Reading a minibinder interface on the sarcosine oxidase gamma subunit

The binder covered a surface of strands and loops on the gamma subunit of an Alphaproteobacteria sarcosine oxidase. This surface offered exposed backbone, arginines and scattered nonpolar patches.

Target: MAAILARRGASAATIGEAMSADLPLGPRWIANGSIVVLGSGPGTWLAQREDVDPSWIGDLQGRLVGLASVSDQSGAYRVFWIEGSGARTLLQRGAAVDLDESAFPAGSVAFTVIAHLDVIIRRLEEADRYELAVYRSSAEAFVRWLSAARDGL

Starting binder, 93 residues: DDDDDDDLYFTKKQLKKLKKALDELEDILDEYDFDDFTAEEQNILQYVRSKLDEDYPNPEWGPSAHYIPLSAEEIVEKFEDLIEKIKKKYENK

Here is the predicted structure of the unmutated complex.
């Protein structure tokens, strides 16, 4: 994972052109071939690639010189996938954000709090499927919360 | 004019501290790329940017788009620590 922080005055269009990817302008994700880019805030993004050769982040840093700061966060998060007809109900028990499909449709991202922990949640295009990233230091607490919340259904 | 907005997350003193620190940070980042943010530091910085500075591209971020499980005091402390980290690295070049 690479965190992108735009300089004042750098546009999403300019940065996207430099990295050959479409950048979301809001709390959404866009897949660009092997790169998924999550909007994390005004002028900020999180880029991730599957089957990652770590050298891609150094290449990204080189492409964005003078436009954005790029920090390597490959070891910072533990990623979970949660899916199924009960997934939204389970997650909503601890989520600060409304996960109803009208408020959080496919393609949505939230950098938010679930169960009092920092969580990055995105809704995938598959029905009732979510990707969650938590700080690696929070992963055990999050798994314990998930287990307890599921048992209290 | 009485500004008794109890909905403010930060006190006026805290807001002044954060705005000054953010401006100092942005002045440094206008000339240098800082590629050593931790995930927690990036998260705090993007939160502070979204609440206090109107100079960035403003994607459609609602009030519930970014939450952080820290008190206002904790955010101020961690952001000030971040600024010191960046200043130290920049001053030692």
């Amino acid at each position: 994972m690479a965190a992108i922080l735009a300089r004042r005055g750098a546009s999403a269009a300019t940065i996207g052109e430099a990295m050959s990817a479409d950048l979301p302008l809001g709390p959404r994700w866009i897949a660009n071939g092997s790169i998924v880019v999550l909007g994390s805030g005004p002028g900020t993004w999180l880029a991730q690639r599957e089957d990652v050769d770590p050298s891609w982040i150094g290449d990204l840093q080189g492409r964005l010189v003078g436009l954005a700061s790029v920090s390597d966060q490959s070891g910072a998060y533990r990623v979970f996938w949660i899916e199924g007809s009960g997934a939204r109900t389970l997650l909503q028990r601890g989520a600060a954000v409304d996960l109803d499909e009208s408020a959080f449709p496919a393609g949505s991202v939230a950098f938010t709090v679930i169960a009092h922990l920092d969580v990055i949640i995105r809704r995938l295009e598959e029905a009732d499927r979510y990707e969650l990233a938590v700080y690696r230091s929070s992963a055990e607490a999050f798994v314990r919360w998930l287990s307890a919340a599921r048992d209290g259904l | 004019d009485d500004d008794d907005d109890d909905d403010l997350y930060f006190t006026k003193k805290q807001l002044k501290k954060l705005k000054k620190a953010l401006d100092e940070l942005e002045d440094i980042l206008d000339e240098y790329d800082f590629d050593d943010f931790t995930a927690e530091e990036q998260n705090i910085l993007q939160y502070v940017r979204s609440k206090l500075d109107e100079d960035y591209p403003n994607p459609e971020w609602g009030p519930s788009a970014h939450y952080i499980p820290l008190s206002a005091e904790e955010i101020v402390e961690k952001f000030e620590d971040l600024i010191e980290k960046i200043k130290k690295k920049y001053e030692n070049k």

All structures and effects on binding came from computation rather than experiment. Each step altered the template, meaning the best design so far. Residues are the binder's unless assigned to the target.

Step 1 made the substitutions E26D and S50T. E26, in helix 1, rested against target R8, and S50, in helix 2, against target P42. The variant's predicted affinity stayed about level with the template's. Both replacements kept those contacts, as conservative changes often do.

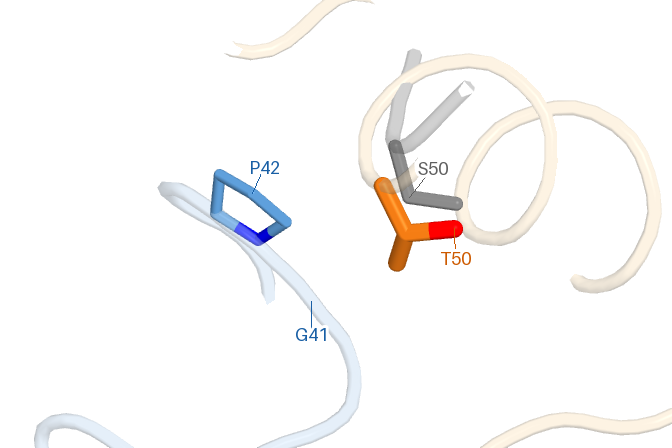
S50T beside target G41 and P42, with the old side chain gray, the new one orange and target residues blue. Throughout, dashed lines are the polar contacts of just the one model drawn; the text goes by what most predictions agree on, which may be fewer bonds.

Step 2 combined D30L and Q46M. D30, in helix 1, formed a salt bridge with target R8, while Q46, in helix 2, hydrogen-bonded to target S40. Per the model, the pair impaired recognition. Both interactions vanished, and methionine's packing on target S40 and F111 apparently could not compensate.

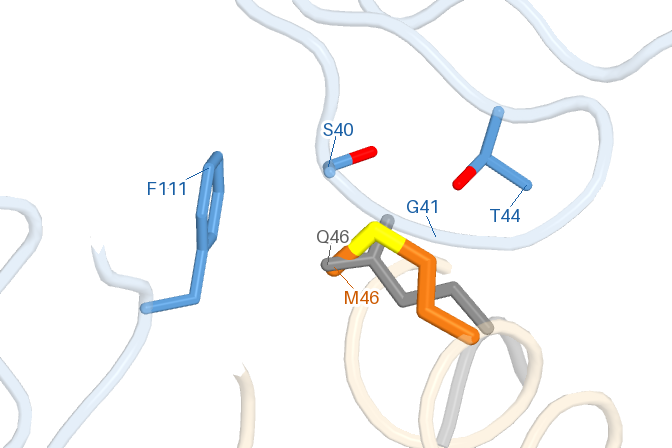
Q46M with target S40, G41, T44 and F111.

Step 3 tried Q46E and H66Y. Q46 lay against target S40 and T44, and loop residue H66 against target F111. Binding was expected to decrease sharply. The new residues kept similar contacts, but the binder shifted and A39 and E40 left target Y135. Added charge or bulk may have been responsible.

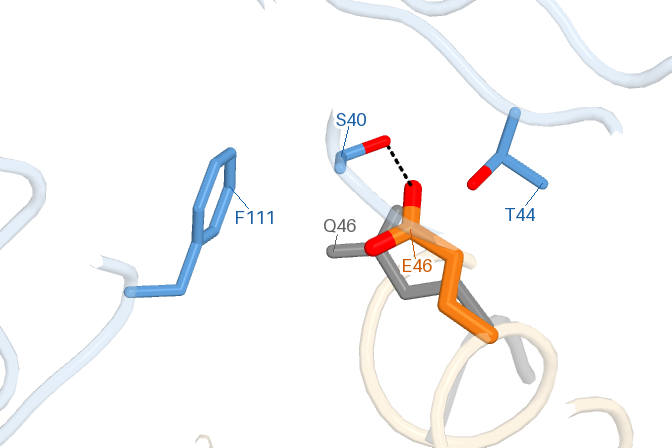
Q46E with target S40, T44 and F111.

Step 4 paired Q42D with N58I. Q42, in helix 2, packed against target A3, whereas loop residue N58 had no lasting contact. Predicted affinity sank far below the template's. Aspartate hardly reached the target, perhaps being too short, and isoleucine found no partner.

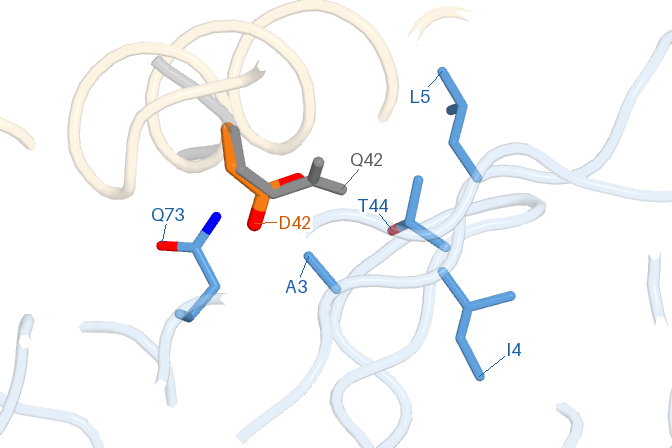
Q42D with target A3, L5 and Q73.

Step 5 introduced T38A and A39I. T38's backbone bonded to target Q73, and A39, at the start of helix 2, nestled against target Q73, Y77 and Y135. Modelled recognition suffered. Position 38 lost its bond, while isoleucine kept alanine's partners, possibly crowding them.

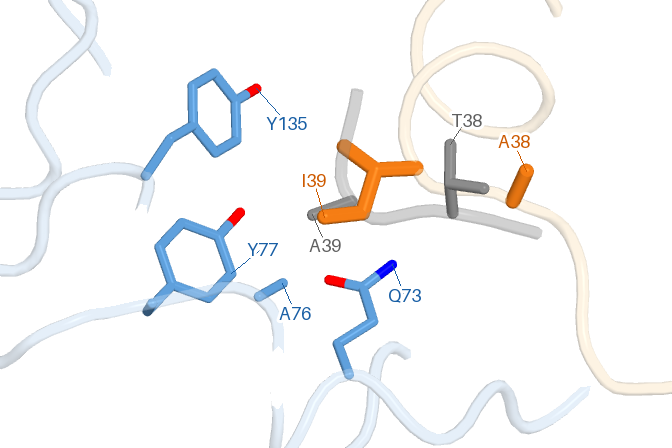
A39I and T38A with target Q73, Y77 and Y135.

Step 6 tested D30I and W61H. D30 held target R7 and R8, and loop residue W61 spread over target G26, P27 and G39 through P42. Binding was expected to weaken. Isoleucine only grazed the arginines, and histidine lay instead on target A103. The lost salt bridge was a plausible cause, echoing step 2.

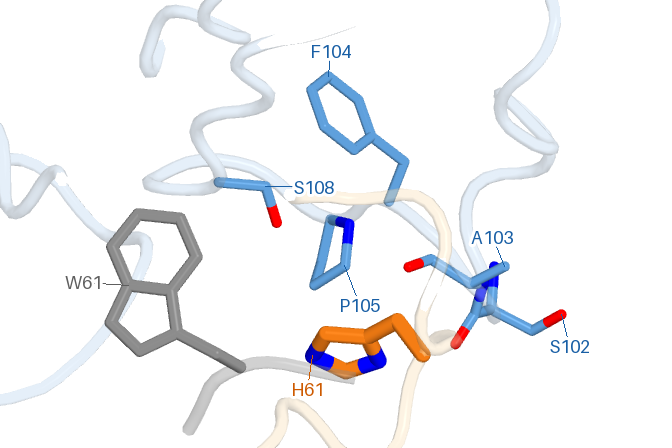
W61H with target S102, A103 and F104, the old binder laid onto the new pose.

Step 7 brought D35E and R49M. Loop residue D35 touched target Q61 and V70, while R49, in helix 2, packed on target L5 and bonded to target A6's backbone. Computed affinity remained near the template's. Glutamate hydrogen-bonded to target Q61 and methionine packed on target L5 and T44, perhaps an even exchange.

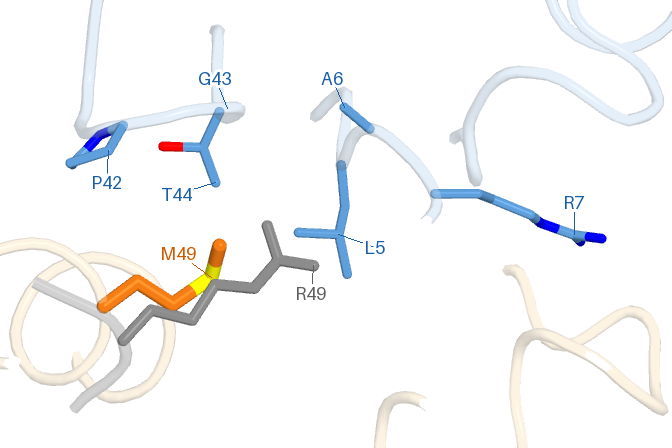
R49M with target L5, A6 and T44.

Step 8 joined A39S to Y56L. A39 sat beside target Y77 and Y135, and loop residue Y56 on target P42. Per the model, recognition was severely impaired. Serine kept both tyrosines but lost target Q73, and leucine made no stable contact. Removing an aromatic ring from a proline, a favorable pairing, may have contributed.

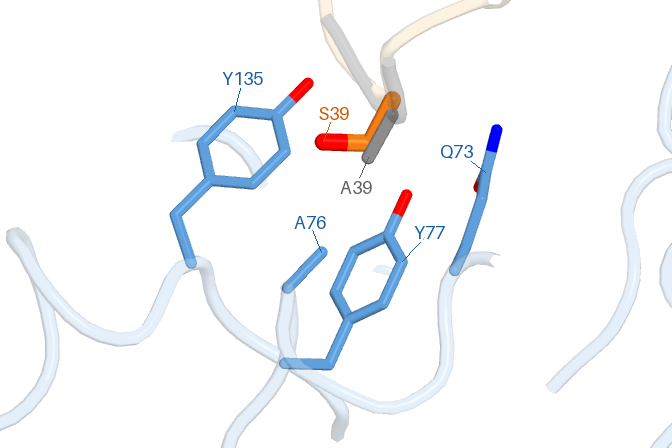
A39S with target Q73, Y77 and Y135.

Step 9 made E40L and P59E. E40, in helix 2, leaned on target Y135, and loop residue P59 had no regular partner. Expected binding fell steeply. No reliable placement of the binder emerged, so contacts could not explain why.

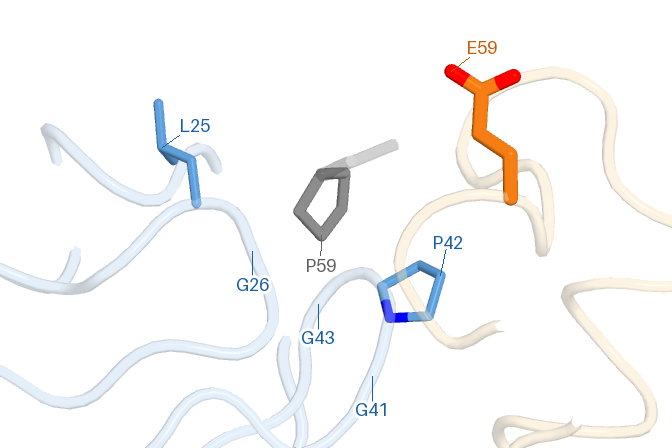
P59E with target L25, G26 and P42, the variant laid onto the earlier design's pose.

Step 10 combined two loop substitutions, F37M and Y67R. F37 packed on target L5 and bonded through its backbone to target S71. Y67 lay on target A96 and T112, pairing backbones with target F111. Predicted affinity rose, and this variant became the template. R67 preserved tyrosine's contacts, while M37 left target L5 and added a backbone bond to target Q73. Flexible methionine may have let the loop settle, though neither change was isolated.

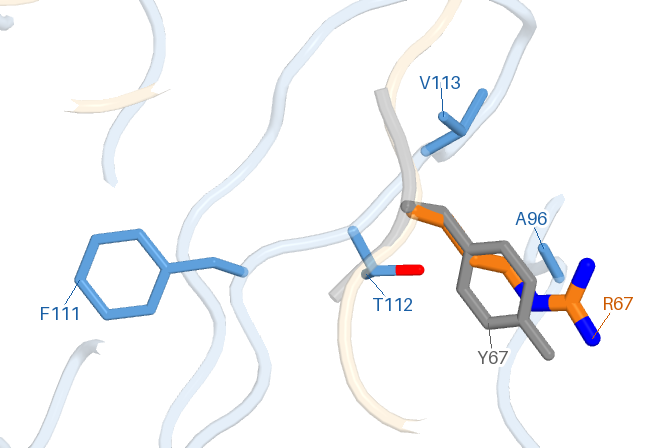
Y67R with target A96, F111 and T112.

Step 11 tried N43R and P69S. N43, in helix 2, hydrogen-bonded to target D118 and Y135, and loop residue P69 packed on target V113 and D118. Modelled recognition was essentially unchanged, so the template stood. Arginine formed a salt bridge with target D118, which serine also bonded, but lost contacts with target Y135 may have offset this.

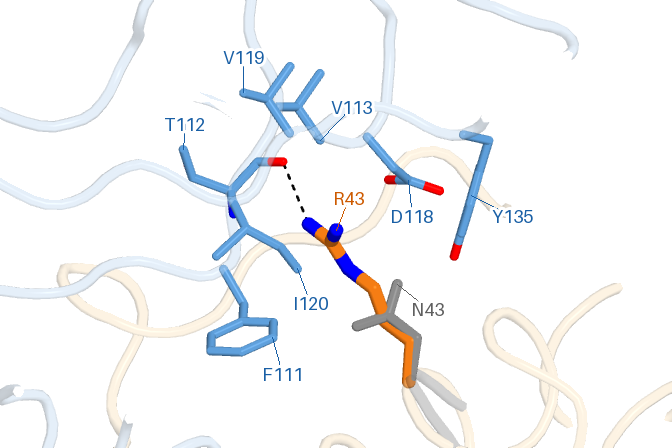
N43R with target F111, T112, D118 and Y135.

Step 12 paired W61I with R67A. W61 covered the target's glycine- and proline-rich patch, and R67 lay along target A96, F111 and T112. Binding was expected to hold roughly level, and the template was retained. Both replacements merely brushed the target, but Y56 gained contacts with target G26 and G41, perhaps standing in for tryptophan.

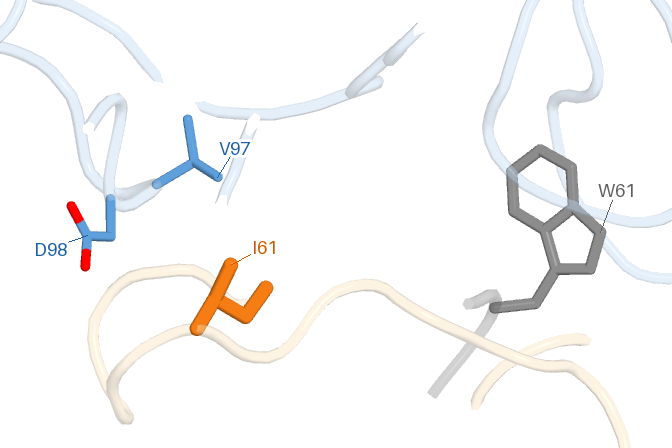
W61I with target V97 and D98, the old binder laid onto the new pose.

Step 13 introduced L29F and E40L. L29, in helix 1, packed on target L5 and bonded through its backbone to target R7, while E40 touched target Y135. Predicted affinity dropped far below the template's. Again no trustworthy pose emerged, casting suspicion on E40L, shared with step 9.

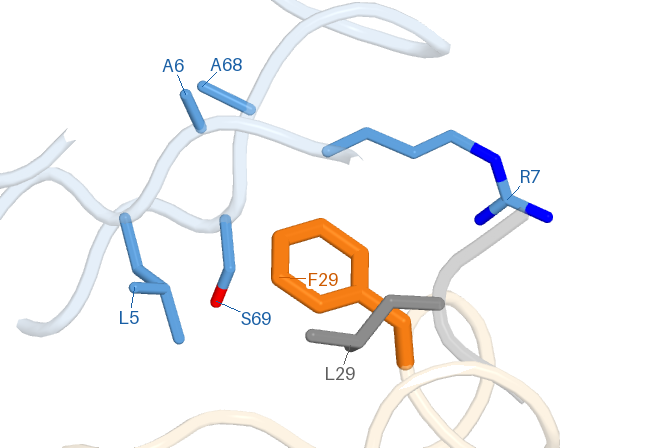
L29F with target L5, R7 and S69.

Step 14 tested Y32H and E40D. Loop residue Y32 skimmed target R7 and S69, and E40 met target Y135. Per the model, recognition worsened. Histidine remained peripheral, while the shorter aspartate scarcely reached target Y135, a possible cause.

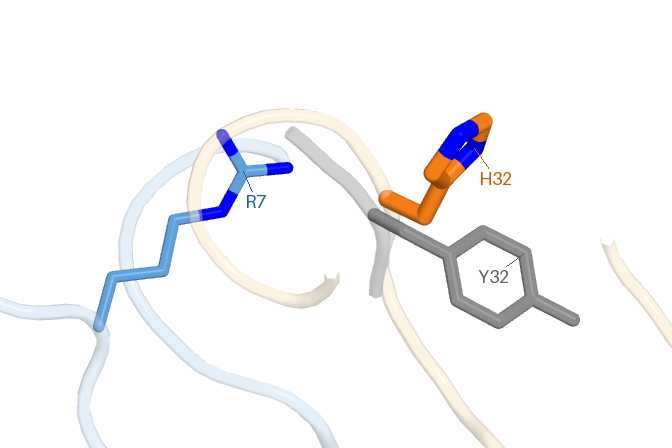
Y32H beside target R7.

Step 15 brought D27E and R67V. D27, in helix 1, formed a salt bridge with target R8, and R67 paired backbones with target F111. Binding was expected to decrease. Valine kept that pairing, but glutamate lost the bridge. Since alanine had been tolerated at 67 in step 12, D27E seemed the likelier cause.

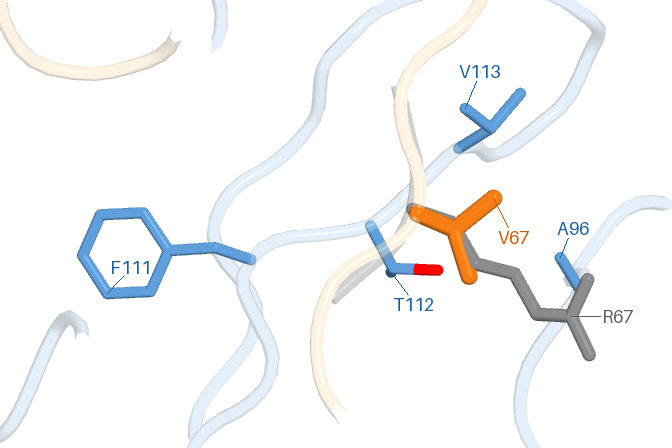
R67V with target F111, T112 and V113.

Step 16 joined L29Y to E40S, changing the residues against target L5 and Y135, respectively. Computed affinity sank far below the template's. Serine still touched target Y135, and tyrosine added hydrogen bonds to target L5 and S69, but D30, D33 and M37 each lost one. The larger ring may have displaced its neighbors, although E40S was also suspect.

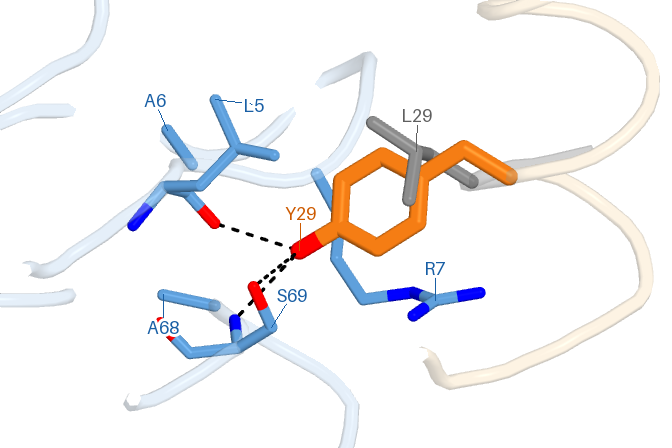
L29Y with target L5, A6, R7 and S69.

Step 17 made S50I and P69S. S50 touched target P42, and P69 rested on target V113 and D118. Modelled recognition improved, making this the template. Isoleucine gave target P42 a nonpolar partner, and serine bonded to target D118 through side chain and backbone, as proline could not. P69S had brought no net gain alongside N43R, so the benefit may have required I50 or the retained N43.

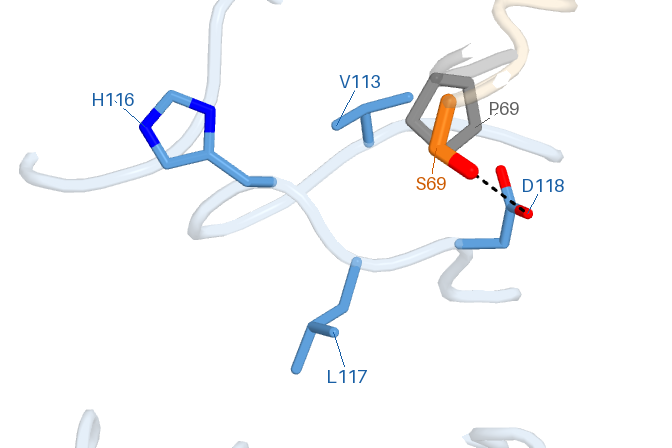
P69S with target V113, H116 and D118.

Step 18 combined Q42W and Q46N. Q42 touched target A3, and Q46 engaged target S40 and T44. Binding was expected to decline. Tryptophan spread across target A3 to L5, T44 and L46, and asparagine bonded to target S40 and T44. However, R49 and A65 lost contacts, suggesting that local gains disturbed the wider fit.

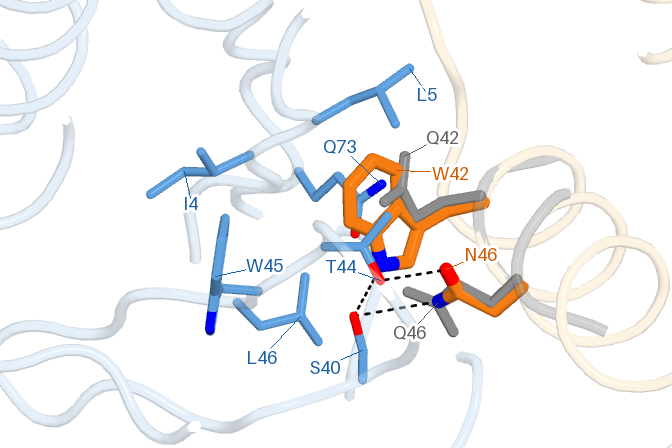
Q42W and Q46N with target I4, L5, S40 and T44.

The best design came from step 17 and carried F37M, S50I, Y67R and P69S. Its predicted binding far exceeded the starting binder's, with a confidently modelled interface.

Final binder: DDDDDDDLYFTKKQLKKLKKALDELEDILDEYDFDDMTAEEQNILQYVRIKLDEDYPNPEWGPSAHRISLSAEEIVEKFEDLIEKIKKKYENK

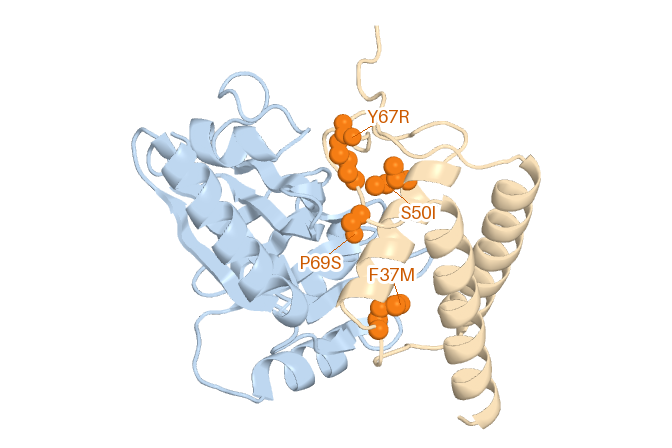
The final complex, with the target pale blue, the binder pale orange and side chains that differ from the start as orange spheres.

Because substitutions came in pairs, lessons about single positions remained inferences. The predictions favored aspartates at 27, 30 and 33 facing target R7 and R8, and backbone bonds from 34, 37 and 38 to target S69, S71 and Q73. They favored leucine at 29 on target L5, alanine at 39 against the target's tyrosines, and glutamines at 42 and 46. Methionine at 37 with arginine at 67 suited this surface, as did nonpolar isoleucine at 50 on target P42 with serine at 69 bonding to target D118. W61 covered a broad patch, although one variant managed without it.

The predictions argued against nonpolar residues at 30, aromatics at 29, and replacing Q42, Q46 or E40, even though E40 had no steady contact in the final complex. Extra contacts at one position were no assurance of a better fit overall.